# Editing a nanobody against a DUF86 protein

The site posed a problem of mixed chemistry: a largely helical surface where methionine, leucine and valine side chains lay close to arginine, lysine and aspartate. A binder had to cover the greasy parts without stranding the charges. The target was a DUF86 domain-containing protein from Methanomicrobiales, possibly one domain of it.

Target sequence: MSEKRDLRIFLTDILNATDKIIRYNQEKDSSQNVSTDKDLEAIIYNLLVLGEATRSIPEDFREEHPEIPWKRMVGMRDKLIHQYWGMQQVTIWNTITRDIPDLREKIRKIIDNYSDRE

Starting nanobody: QVQLVESGGGLVQPGGSLRLSCAASGFTFSENAMNWYRQVPGQGLEWVTSIADNGRIYYADSVKGRFTVSRDNPKSTVSLQMNSLKPEDTGVYYCMAINSLFFGEEHWGQGTQVTVSS

Computed backbone of the complex, before any changes:
Amino acid sequence: MSEKRDLRIFLTDILNATDKIIRYNQEKDSSQNVSTDKDLEAIIYNLLVLGEATRSIPEDFREEHPEIPWKRMVGMRDKLIHQYWGMQQVTIWNTITRDIPDLREKIRKIIDNYSDRE
Amino acid sequence: QVQLVESGGGLVQPGGSLRLSCAASGFTFSENAMNWYRQVPGQGLEWVTSIADNGRIYYADSVKGRFTVSRDNPKSTVSLQMNSLKPEDTGVYYCMAINSLFFGEEHWGQGTQVTVSS
């Protein structure tokens, strides 16, 4: 029971992080791909929250859901923060606008199905 | 089926210039950020420059003011004009395409050698 509840918590953390990223992106100036420094920091923080929550998802569960890019979500932390700032800037916009909404819907479906199964 | 082919490398004296080109096929070029990396002898892979699908450009501090990246979407090419070359610019230069961090794929070229030496 606690393992099942813990998994739901981590999946919900991922879902909530995607919701925040989508909301913050909707509030920025469309003339820039990434808005003010505060907005970018908030988006990056929630990407880090998403990555940390992903580390807590059991490998067995990850293997059941190959539609989720688990390895890239876990590894994204290092790419965003420490080694590839320029690459981050050119890809973070596409990630926010293309990947995050898709990830949100996939995670939401997983949460819904998980509750139904057990 | 995805292919990135770099060309334009060679031997050049310090202070000289080279123009690298990367020809892409097998994917939607206009939807990808394009990147140049270099493998410097005795060091790891180093990011050089990136150009977003919307044309926004970023440079590593070590090349800013000397290198210029550009893209030609109709021809599916990205180019790197390298001026005022220094011995520390020596390395294998790789072209890399990426759409987004989670669901996008990284596509790498085979590399082209640039040697700056007397």
């Amino acid at each position: 029971m606690s393992e099942k509840r813990d998994l739901r918590i981590f999946l919900t953390d991922i879902l909530n992080a995607t919701d925040k990223i989508i909301r913050y992106n909707q509030e920025k100036d469309s003339s820039q791909n990434v808005s003010t420094d505060k907005d970018l920091e908030a988006i990056i923080y929630n990407l880090l929250v998403l990555g940390e929550a992903t580390r807590s998802i059991p490998e067995d569960f990850r293997e059941e859901h190959p539609e989720i890019p688990w390895k890239r979500m876990v590894g994204m932390r290092d790419k965003l923060i420490h080694q590839y700032w320029g690459m981050q800037q050119v890809t973070i916009w596409n990630t926010i606008t293309r990947d995050i909404p898709d990830l949100r819907e996939k995670i939401r479906k997983i949460i819904d199905n998980y509750s139904d199964r057990e | 089926q995805v292919q990135l082919v770099e060309s334009g490398g060679g031997l050049v004296q310090p202070g000289g210039s080279l123009r690298l080109s990367c020809a892409a096929s097998g994917f939607t070029f206009s939807e990808n950020a394009m990147n140049w990396y270099r493998q410097v002898p005795g060091q790891g892979l180093e990011w050089v420059t990136s150009i977003a699908d919307n044309g926004r450009i970023y440079y590593a501090d070590s090349v800013k003011g000397r290198f210029t990246v550009s893209r030609d979407n109709p021809k599916s090419t990205v180019s790197l004009q390298m001026n005022s070359l220094k011995p520390e610019d020596t390395g294998v230069y790789y072209c890399m395409a990426i759409n987004s961090l989670f669901f996008g794929e990284e596509h790498w070229g085979q590399g082209t050698q640039v040697t700056v030496s007397s």

All structures and outcomes here were model predictions, untested by experiment. Numbering ran sequentially along each chain, without an antibody scheme. A script made each round's edits to the incumbent, the best nanobody so far.

At the start, the binder's Ala33, Ser50, Ala52 and Tyr58 gathered around target Val90. In its CDR3 loop, Leu101 and Phe102 lay against a hydrophobic patch including target Met73, Met76, Met87 and Thr95.

## Round 1: p.Ser50Asn, p.Asn99Leu

The predicted interface was far worse than the starting design's. No reliable pose emerged. Binder Ser50 had rested on target Val90, and Asn99 had made a backbone hydrogen bond to target Asn94. Crowding at Val90 was possible, but either edit could have been responsible.

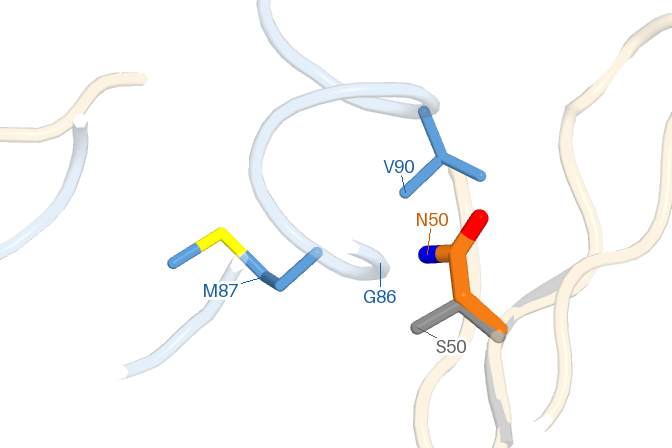
The p.Ser50Asn edit overlaid on the earlier pose near target Gly86, Met87 and Val90, with the old side chain gray, the new orange and target residues blue. Here and below, any dashes link polar atoms that lie close in one sampled model; only those that persist from model to model count as bonds in the text.

## Round 2: p.Glu31Arg, p.Asn54Asp, p.Leu101Ile, p.Gly104Pro

Predicted binding increased, and this design became the incumbent. The pose shifted. Binder Ile101 kept leucine's packing and added target Met76, Leu80 and Ile92, suggesting that its branched shape suited the patch. Pro104 traded a backbone bond to target Arg72 for packing on Lys79. Asp54 gained a hydrogen bond and packing with target Trp93, while Arg31 packed on target Arg98 despite their like charges. No edit could be credited alone.

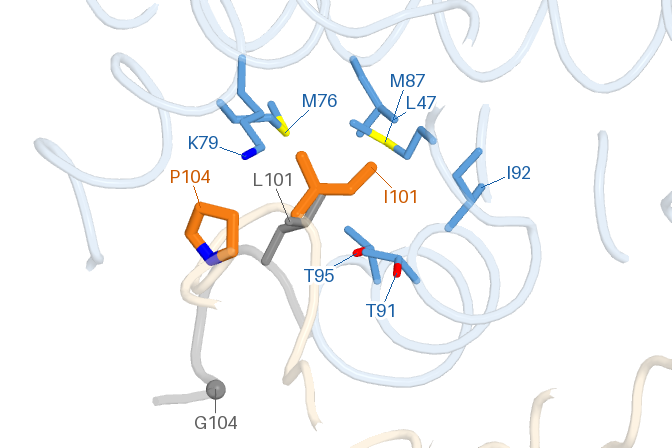
The p.Leu101Ile and p.Gly104Pro edits among target Met76, Lys79, Met87, Ile92 and Thr95.

## Round 3: p.Ser50Gly, p.Ala52Leu, p.Ile101Leu, p.Phe102Tyr

Placed in the incumbent, these edits shifted predicted binding very unfavorably. The model could not settle on a pose. Binder positions 50 and 52 had faced target Val90, and 101 and 102 the hydrophobic patch, so two regions changed together. Leu101 had docked in the starting design, making it an unlikely sole cause.

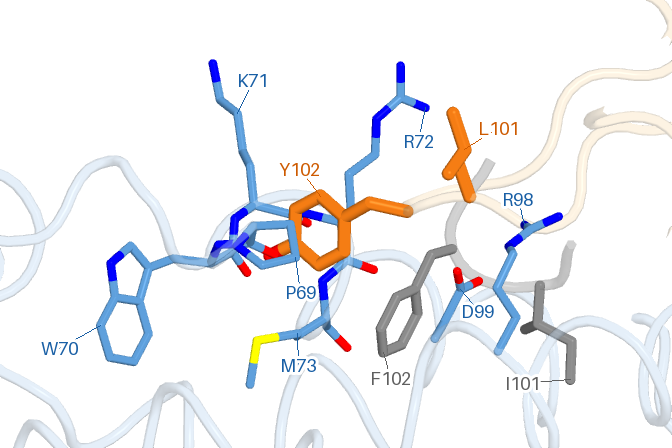
The p.Phe102Tyr and p.Ile101Leu edits overlaid on the earlier pose near target Pro69, Arg72, Met73 and Asp99.

## Round 4: p.Ala33Asn, p.Ala52Phe, p.Ile101Gln, p.Pro104Trp

The modelled interface was far poorer than the incumbent's. Its placement was uncertain. Glutamine put a polar amide where binder Ile101 had met target Met76 and Leu80, while larger side chains replaced those beside target Val90 and Lys79. Both polarity and bulk were plausible costs.

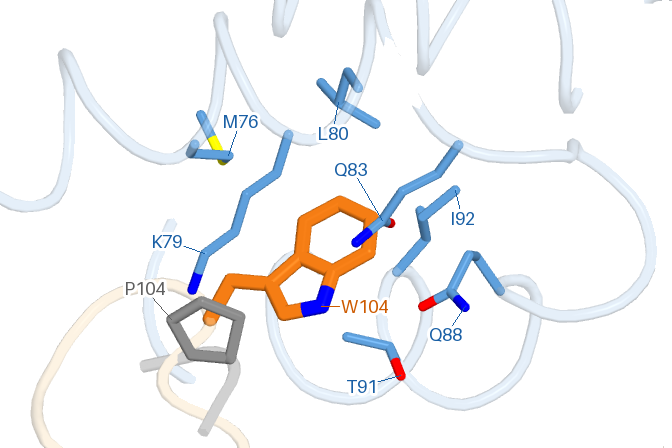
The p.Pro104Trp edit near target Met76, Lys79, Leu80 and Gln83.

## Round 5: p.Ala52Leu, p.Arg56Tyr

Expected binding fell sharply. No dependable complex formed in the model. Binder Ala52 had only grazed target Val90, Trp93 and Asn94, and Arg56 had lain against Trp93. Light contact did not necessarily mean room for leucine, though the tyrosine could also have been at fault.

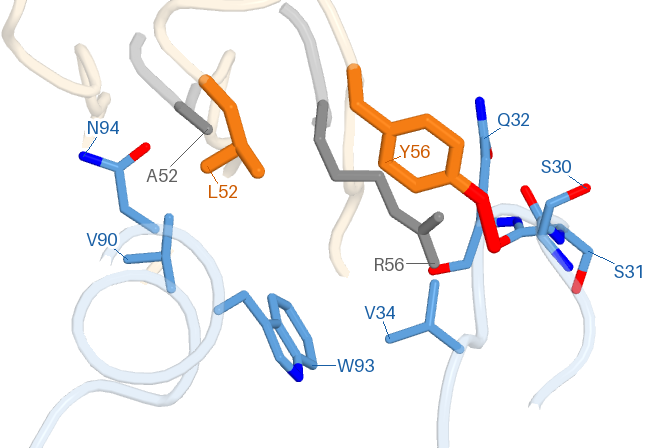
The p.Arg56Tyr and p.Ala52Leu edits near target Val90, Trp93 and Asn94.

## Round 6: p.Tyr58Gly, p.Ile101Val, p.Phe102Tyr, p.Glu105Arg

These edits moved predicted binding far below the incumbent's. The pose was unresolved. Glycine removed the binder ring that had covered target Gln89 and Val90, and arginine reversed the charge that had paired with target Arg72. Both hydrophobic CDR3 anchors changed too, leaving several possible causes.

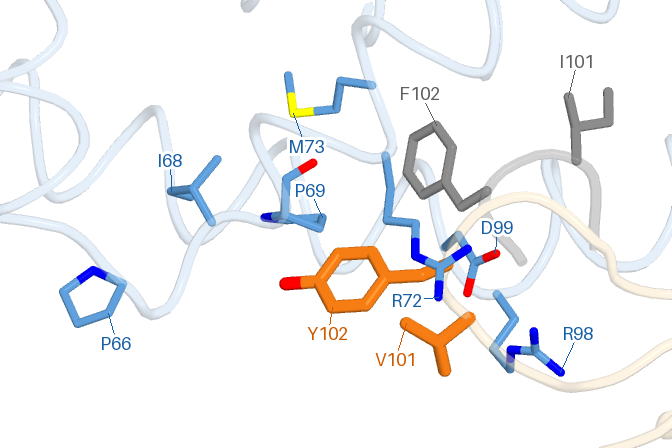
The p.Phe102Tyr and p.Ile101Val edits overlaid on the earlier pose near target Pro69, Arg72, Met73 and Asp99.

## Round 7: p.Asn35Arg, p.Ser100Ala

The predicted interface was much worse than the incumbent's. No trustworthy pose remained. Alanine lacked the hydroxyl of binder Ser100, which had hydrogen-bonded to target Asp99, and arginine brought a long, charged chain near target Val90. Either could have disturbed docking.

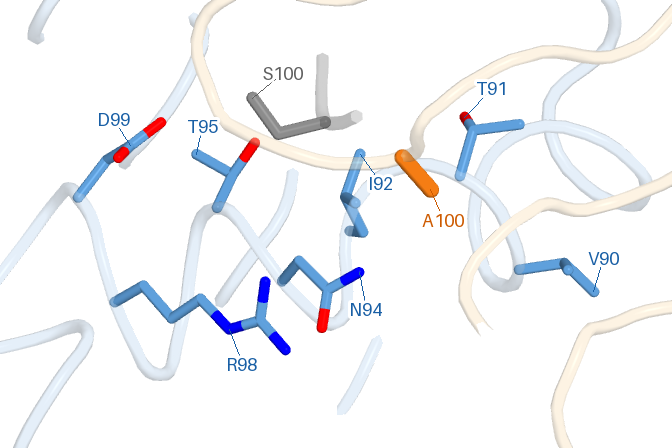
The p.Ser100Ala edit near target Asn94, Thr95 and Asp99.

## Round 8: p.Ser50Met, p.Arg56Gln, p.Phe102Asp

Computed binding decreased greatly. The binder found no clear position. Aspartate replaced a ring that had packed on target Met73, Met76 and Leu103 beside acidic Asp99, probably a poor setting for negative charge. The binder residues facing target Val90 and Trp93 had also changed.

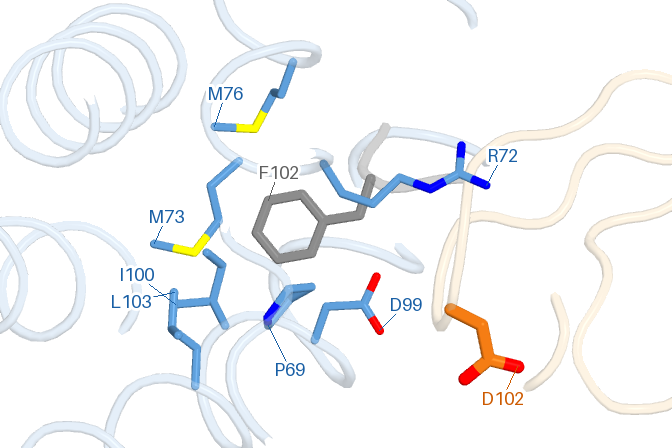
The p.Phe102Asp edit overlaid on the earlier pose among target Met73, Met76, Asp99 and Leu103.

## Round 9: p.Ser50Asp, p.Asp54Asn, p.Phe102Tyr

In the incumbent, this set strongly weakened predicted binding. Docking was again indeterminate. It placed a charge by target Val90, neutralized the binder's partner for target Trp93 and added a hydroxyl near the target's methionines. Their separate effects were unknown.

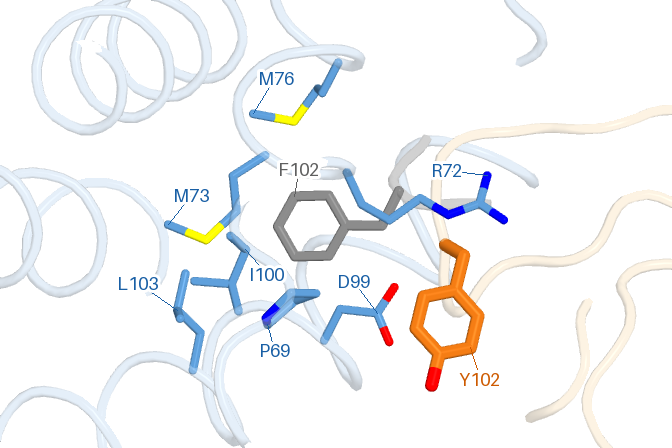
The p.Phe102Tyr edit overlaid on the earlier pose among target Pro69, Met73, Met76 and Leu103.

## Round 10: p.Ile51Tyr, p.Asp54Tyr, p.Phe103Glu

The modelled interface fell far short of the incumbent's. Binder Tyr54 still packed on target Trp93 but lost the hydrogen bond, and Tyr51 made no steady contact. Glu103 touched target Arg72 without forming a salt bridge, while binder Glu105 lost its own bridge to it. Binder Trp47 also left target Gln88. These losses apparently outweighed a regained bond from binder Asp53 to target Asn94.

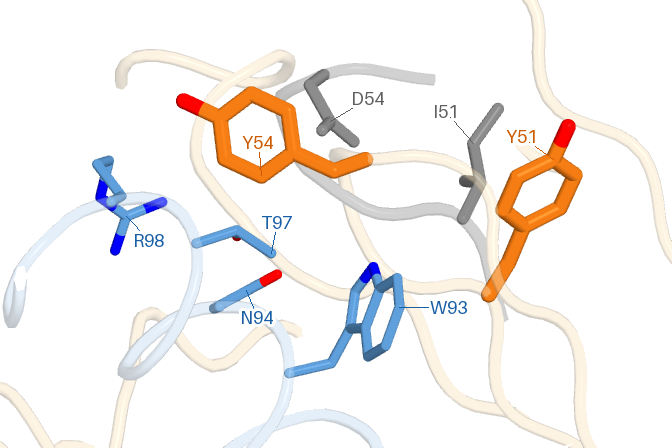
The p.Asp54Tyr and p.Ile51Tyr edits near target Trp93, Asn94 and Thr97.

## Round 11: p.Asp53His, p.Ile98Val

Predicted binding rose, and both edits were carried forward. Binder Asp53 had formed a salt bridge with target Arg98. Histidine instead packed on target Asn94 and Arg98, hydrogen-bonded to Thr97 and made a backbone bond to Asn94. Binder Val98 largely withdrew from target Thr91. A ring that could both pack and hydrogen-bond seemed the likelier source of the gain, though it was not tested alone.

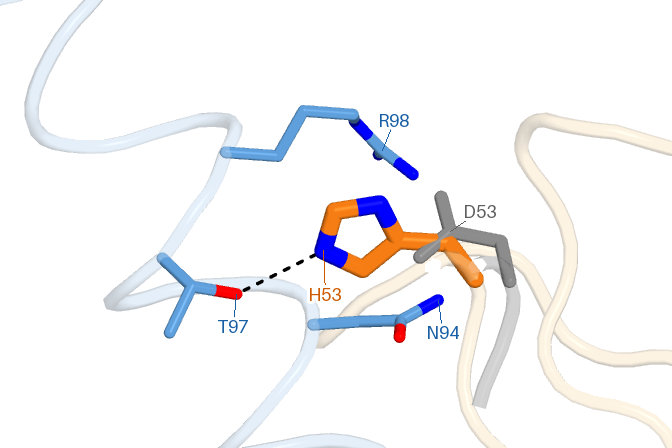
The p.Asp53His edit beside target Asn94, Thr97 and Arg98.

## Round 12: p.His53Thr, p.Tyr58Ser

The pair shifted predicted binding unfavorably. Binder Thr53 bonded to target Asn94 but no longer reached Thr97 or Arg98. Ser58 gave up the packing on target Gln89 and Val90, and binder Asp54 lost target Trp93. The smaller side chains probably covered too little of this helix.

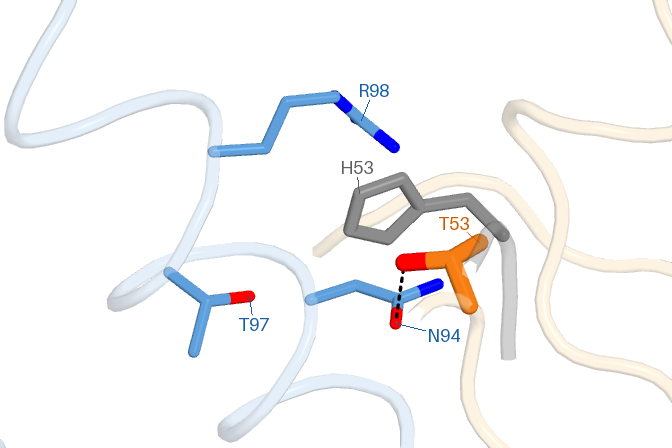
The p.His53Thr edit beside target Asn94, Thr97 and Arg98.

## Round 13: p.Ile101Val, p.Phe102Tyr, p.Pro104Ile

The computed interface was far worse than the incumbent's. Binder Val101, one carbon shorter, lost target Leu80 and Ile92. Tyr102 exchanged target Leu103 for Arg72 and Thr95, and Ile104 only brushed target Lys79. The loop appeared less well seated. Every design carrying Tyr102 had fared badly, always alongside other edits.

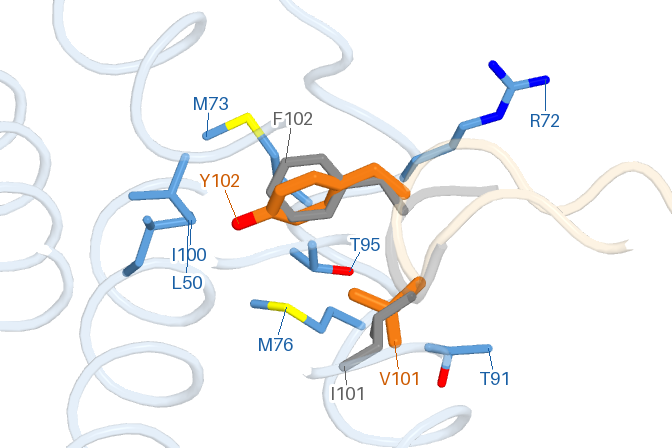
The p.Phe102Tyr and p.Ile101Val edits among target Arg72, Met73, Met76 and Thr95.

## Round 14: p.Asn32Ser, p.Ala52Trp, p.Ser100Gly, p.Ile101Thr

Expected binding dropped steeply. No credible pose was found. Tryptophan again enlarged binder position 52 beside target Val90, glycine removed the hydroxyl near target Asp99, and threonine made the anchor on target Met76 smaller and more polar. Any of these might have contributed.

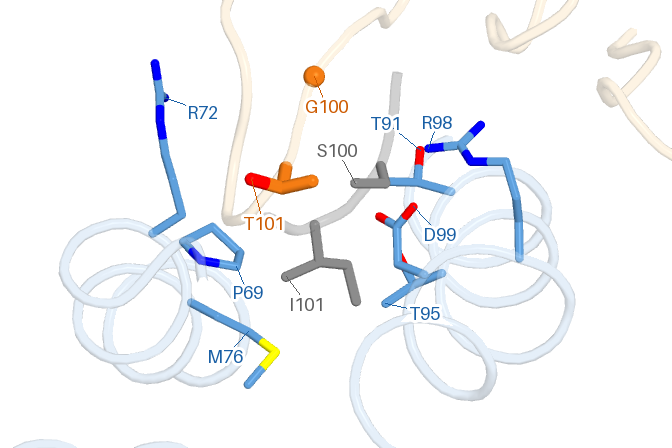
The p.Ile101Thr and p.Ser100Gly edits overlaid on the earlier pose near target Met76, Thr91, Thr95 and Asp99.

## Round 15: p.Asn35Tyr, p.Ser50Ile

Together these edits pushed predicted binding far below the incumbent's. The complex had no well-defined arrangement. Both enlarged binder residues near target Val90. Asparagine, glycine, methionine, aspartate and now isoleucine at position 50 had all accompanied large losses, hinting that serine's particular size and hydroxyl mattered.

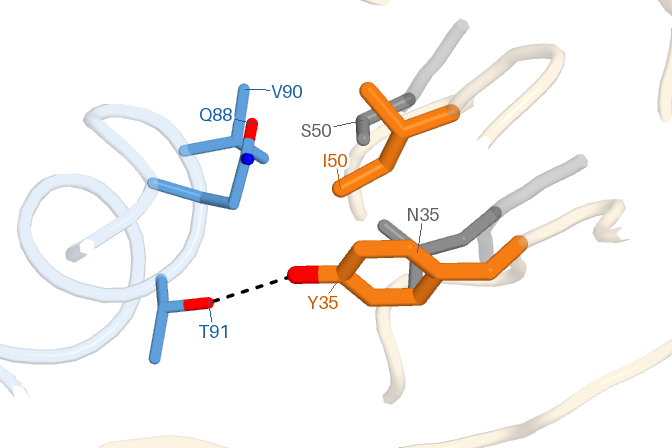
The p.Asn35Tyr and p.Ser50Ile edits near target Gln88, Val90 and Thr91.

## Round 16: p.Asn99Glu, p.Phe102Leu, p.Phe103Tyr

The predicted interface was better than the incumbent's, and this design replaced it. Binder Glu99 kept the backbone bond to target Asn94 and turned a hydrogen bond with Arg98 into a salt bridge. Leu102 lost target Leu103 but held Met73 and Met76, adding packing and a backbone bond with Arg72. Tyr103 added target Asp99. Charge pairing plausibly helped, and position 102 evidently did not require a ring.

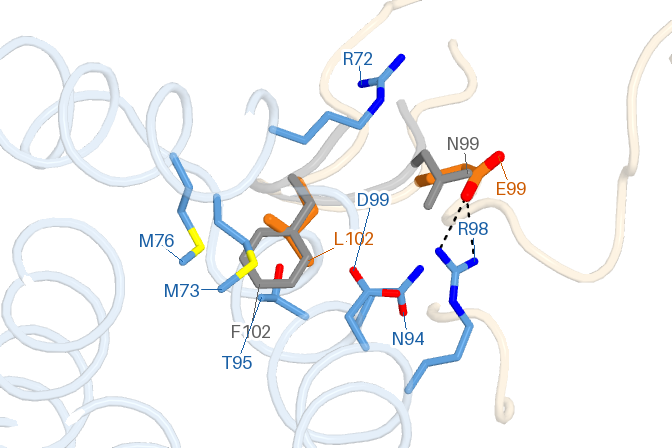
The p.Phe102Leu and p.Asn99Glu edits near target Arg72, Met73, Met76 and Arg98.

## Round 17: p.Arg56Ser, p.Tyr58Ile, p.Leu102Gly

Modelled binding decreased markedly. Binder Gly102 kept the backbone bond to target Arg72 but lost all its packing, including that on the methionines. Ile58 left target Val90 and scarcely reached Gln89, although Ser56 still touched target Trp93. Lost hydrophobic coverage was the likely cost.

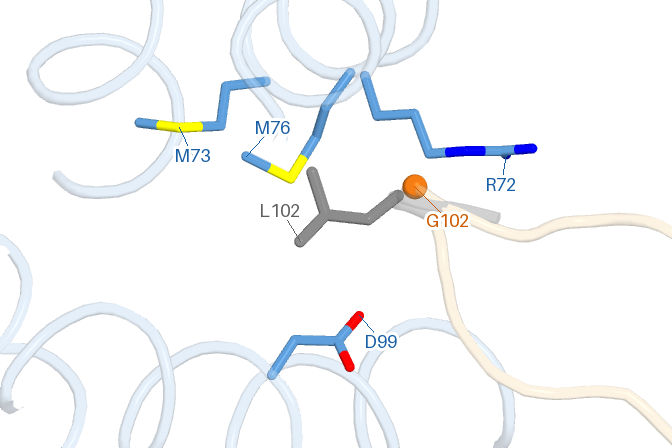
The p.Leu102Gly edit beside target Arg72, Met73, Met76 and Asp99.

## Round 18: p.Tyr58Phe, p.Pro104Ser

These edits left predicted binding about where it was, and the incumbent stayed. Binder Phe58 retained target Gln89 and Val90 and added Trp93, suggesting that the ring mattered more than the hydroxyl. Ser104 replaced packing on target Lys79 with a hydrogen bond.

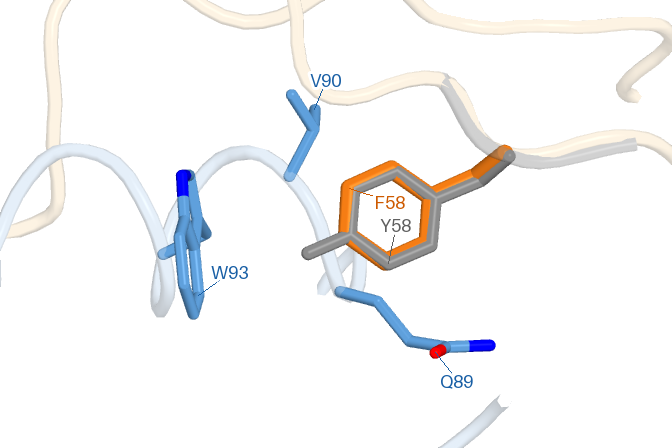
The p.Tyr58Phe edit beside target Gln89, Val90 and Trp93.

## The resulting design

The best design came from round 16 and carried the edits of rounds 2, 11 and 16. Its predicted binding was far better than the start's, and its interface was modelled with confidence.

Final nanobody: QVQLVESGGGLVQPGGSLRLSCAASGFTFSRNAMNWYRQVPGQGLEWVTSIAHDGRIYYADSVKGRFTVSRDNPKSTVSLQMNSLKPEDTGVYYCMAVESILYPEEHWGQGTQVTVSS

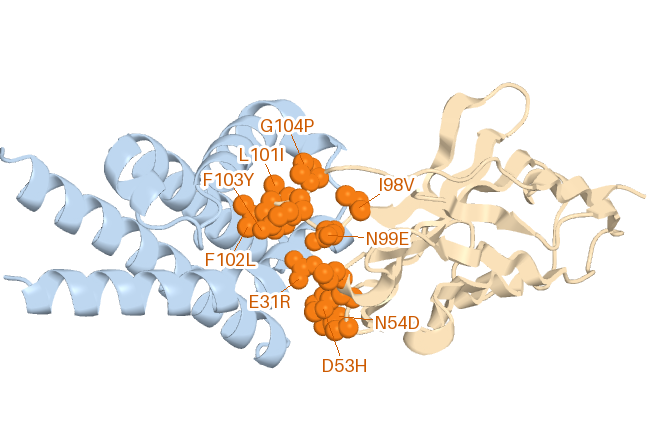
The whole final complex, with the target pale blue, the binder pale orange and side chains that differ from the start as orange spheres.

## What this target wanted

Because edits came in groups, each positional preference was an inference. The predictions favored hydrophobic CDR3 anchors: Ile101 against target Met76, Thr91, Ile92 and Thr95, and leucine or phenylalanine at 102 against target Met73 and Met76. Around these they favored matched polar partners, with binder Glu99 at target Arg98, Ser100 at target Asp99 and Glu105 at target Arg72.

In CDR2, they favored His53 across target Asn94, Thr97 and Arg98, Asp54 at target Trp93, and an aromatic ring at 58 over target Gln89 and Val90. Binder position 104 tolerated proline or serine.

They disfavored enlarging binder Ala33, Asn35 or Ala52 near target Val90, replacing Ser50, removing the ring at 58, shortening Ile101, and placing tyrosine, aspartate or glycine at 102.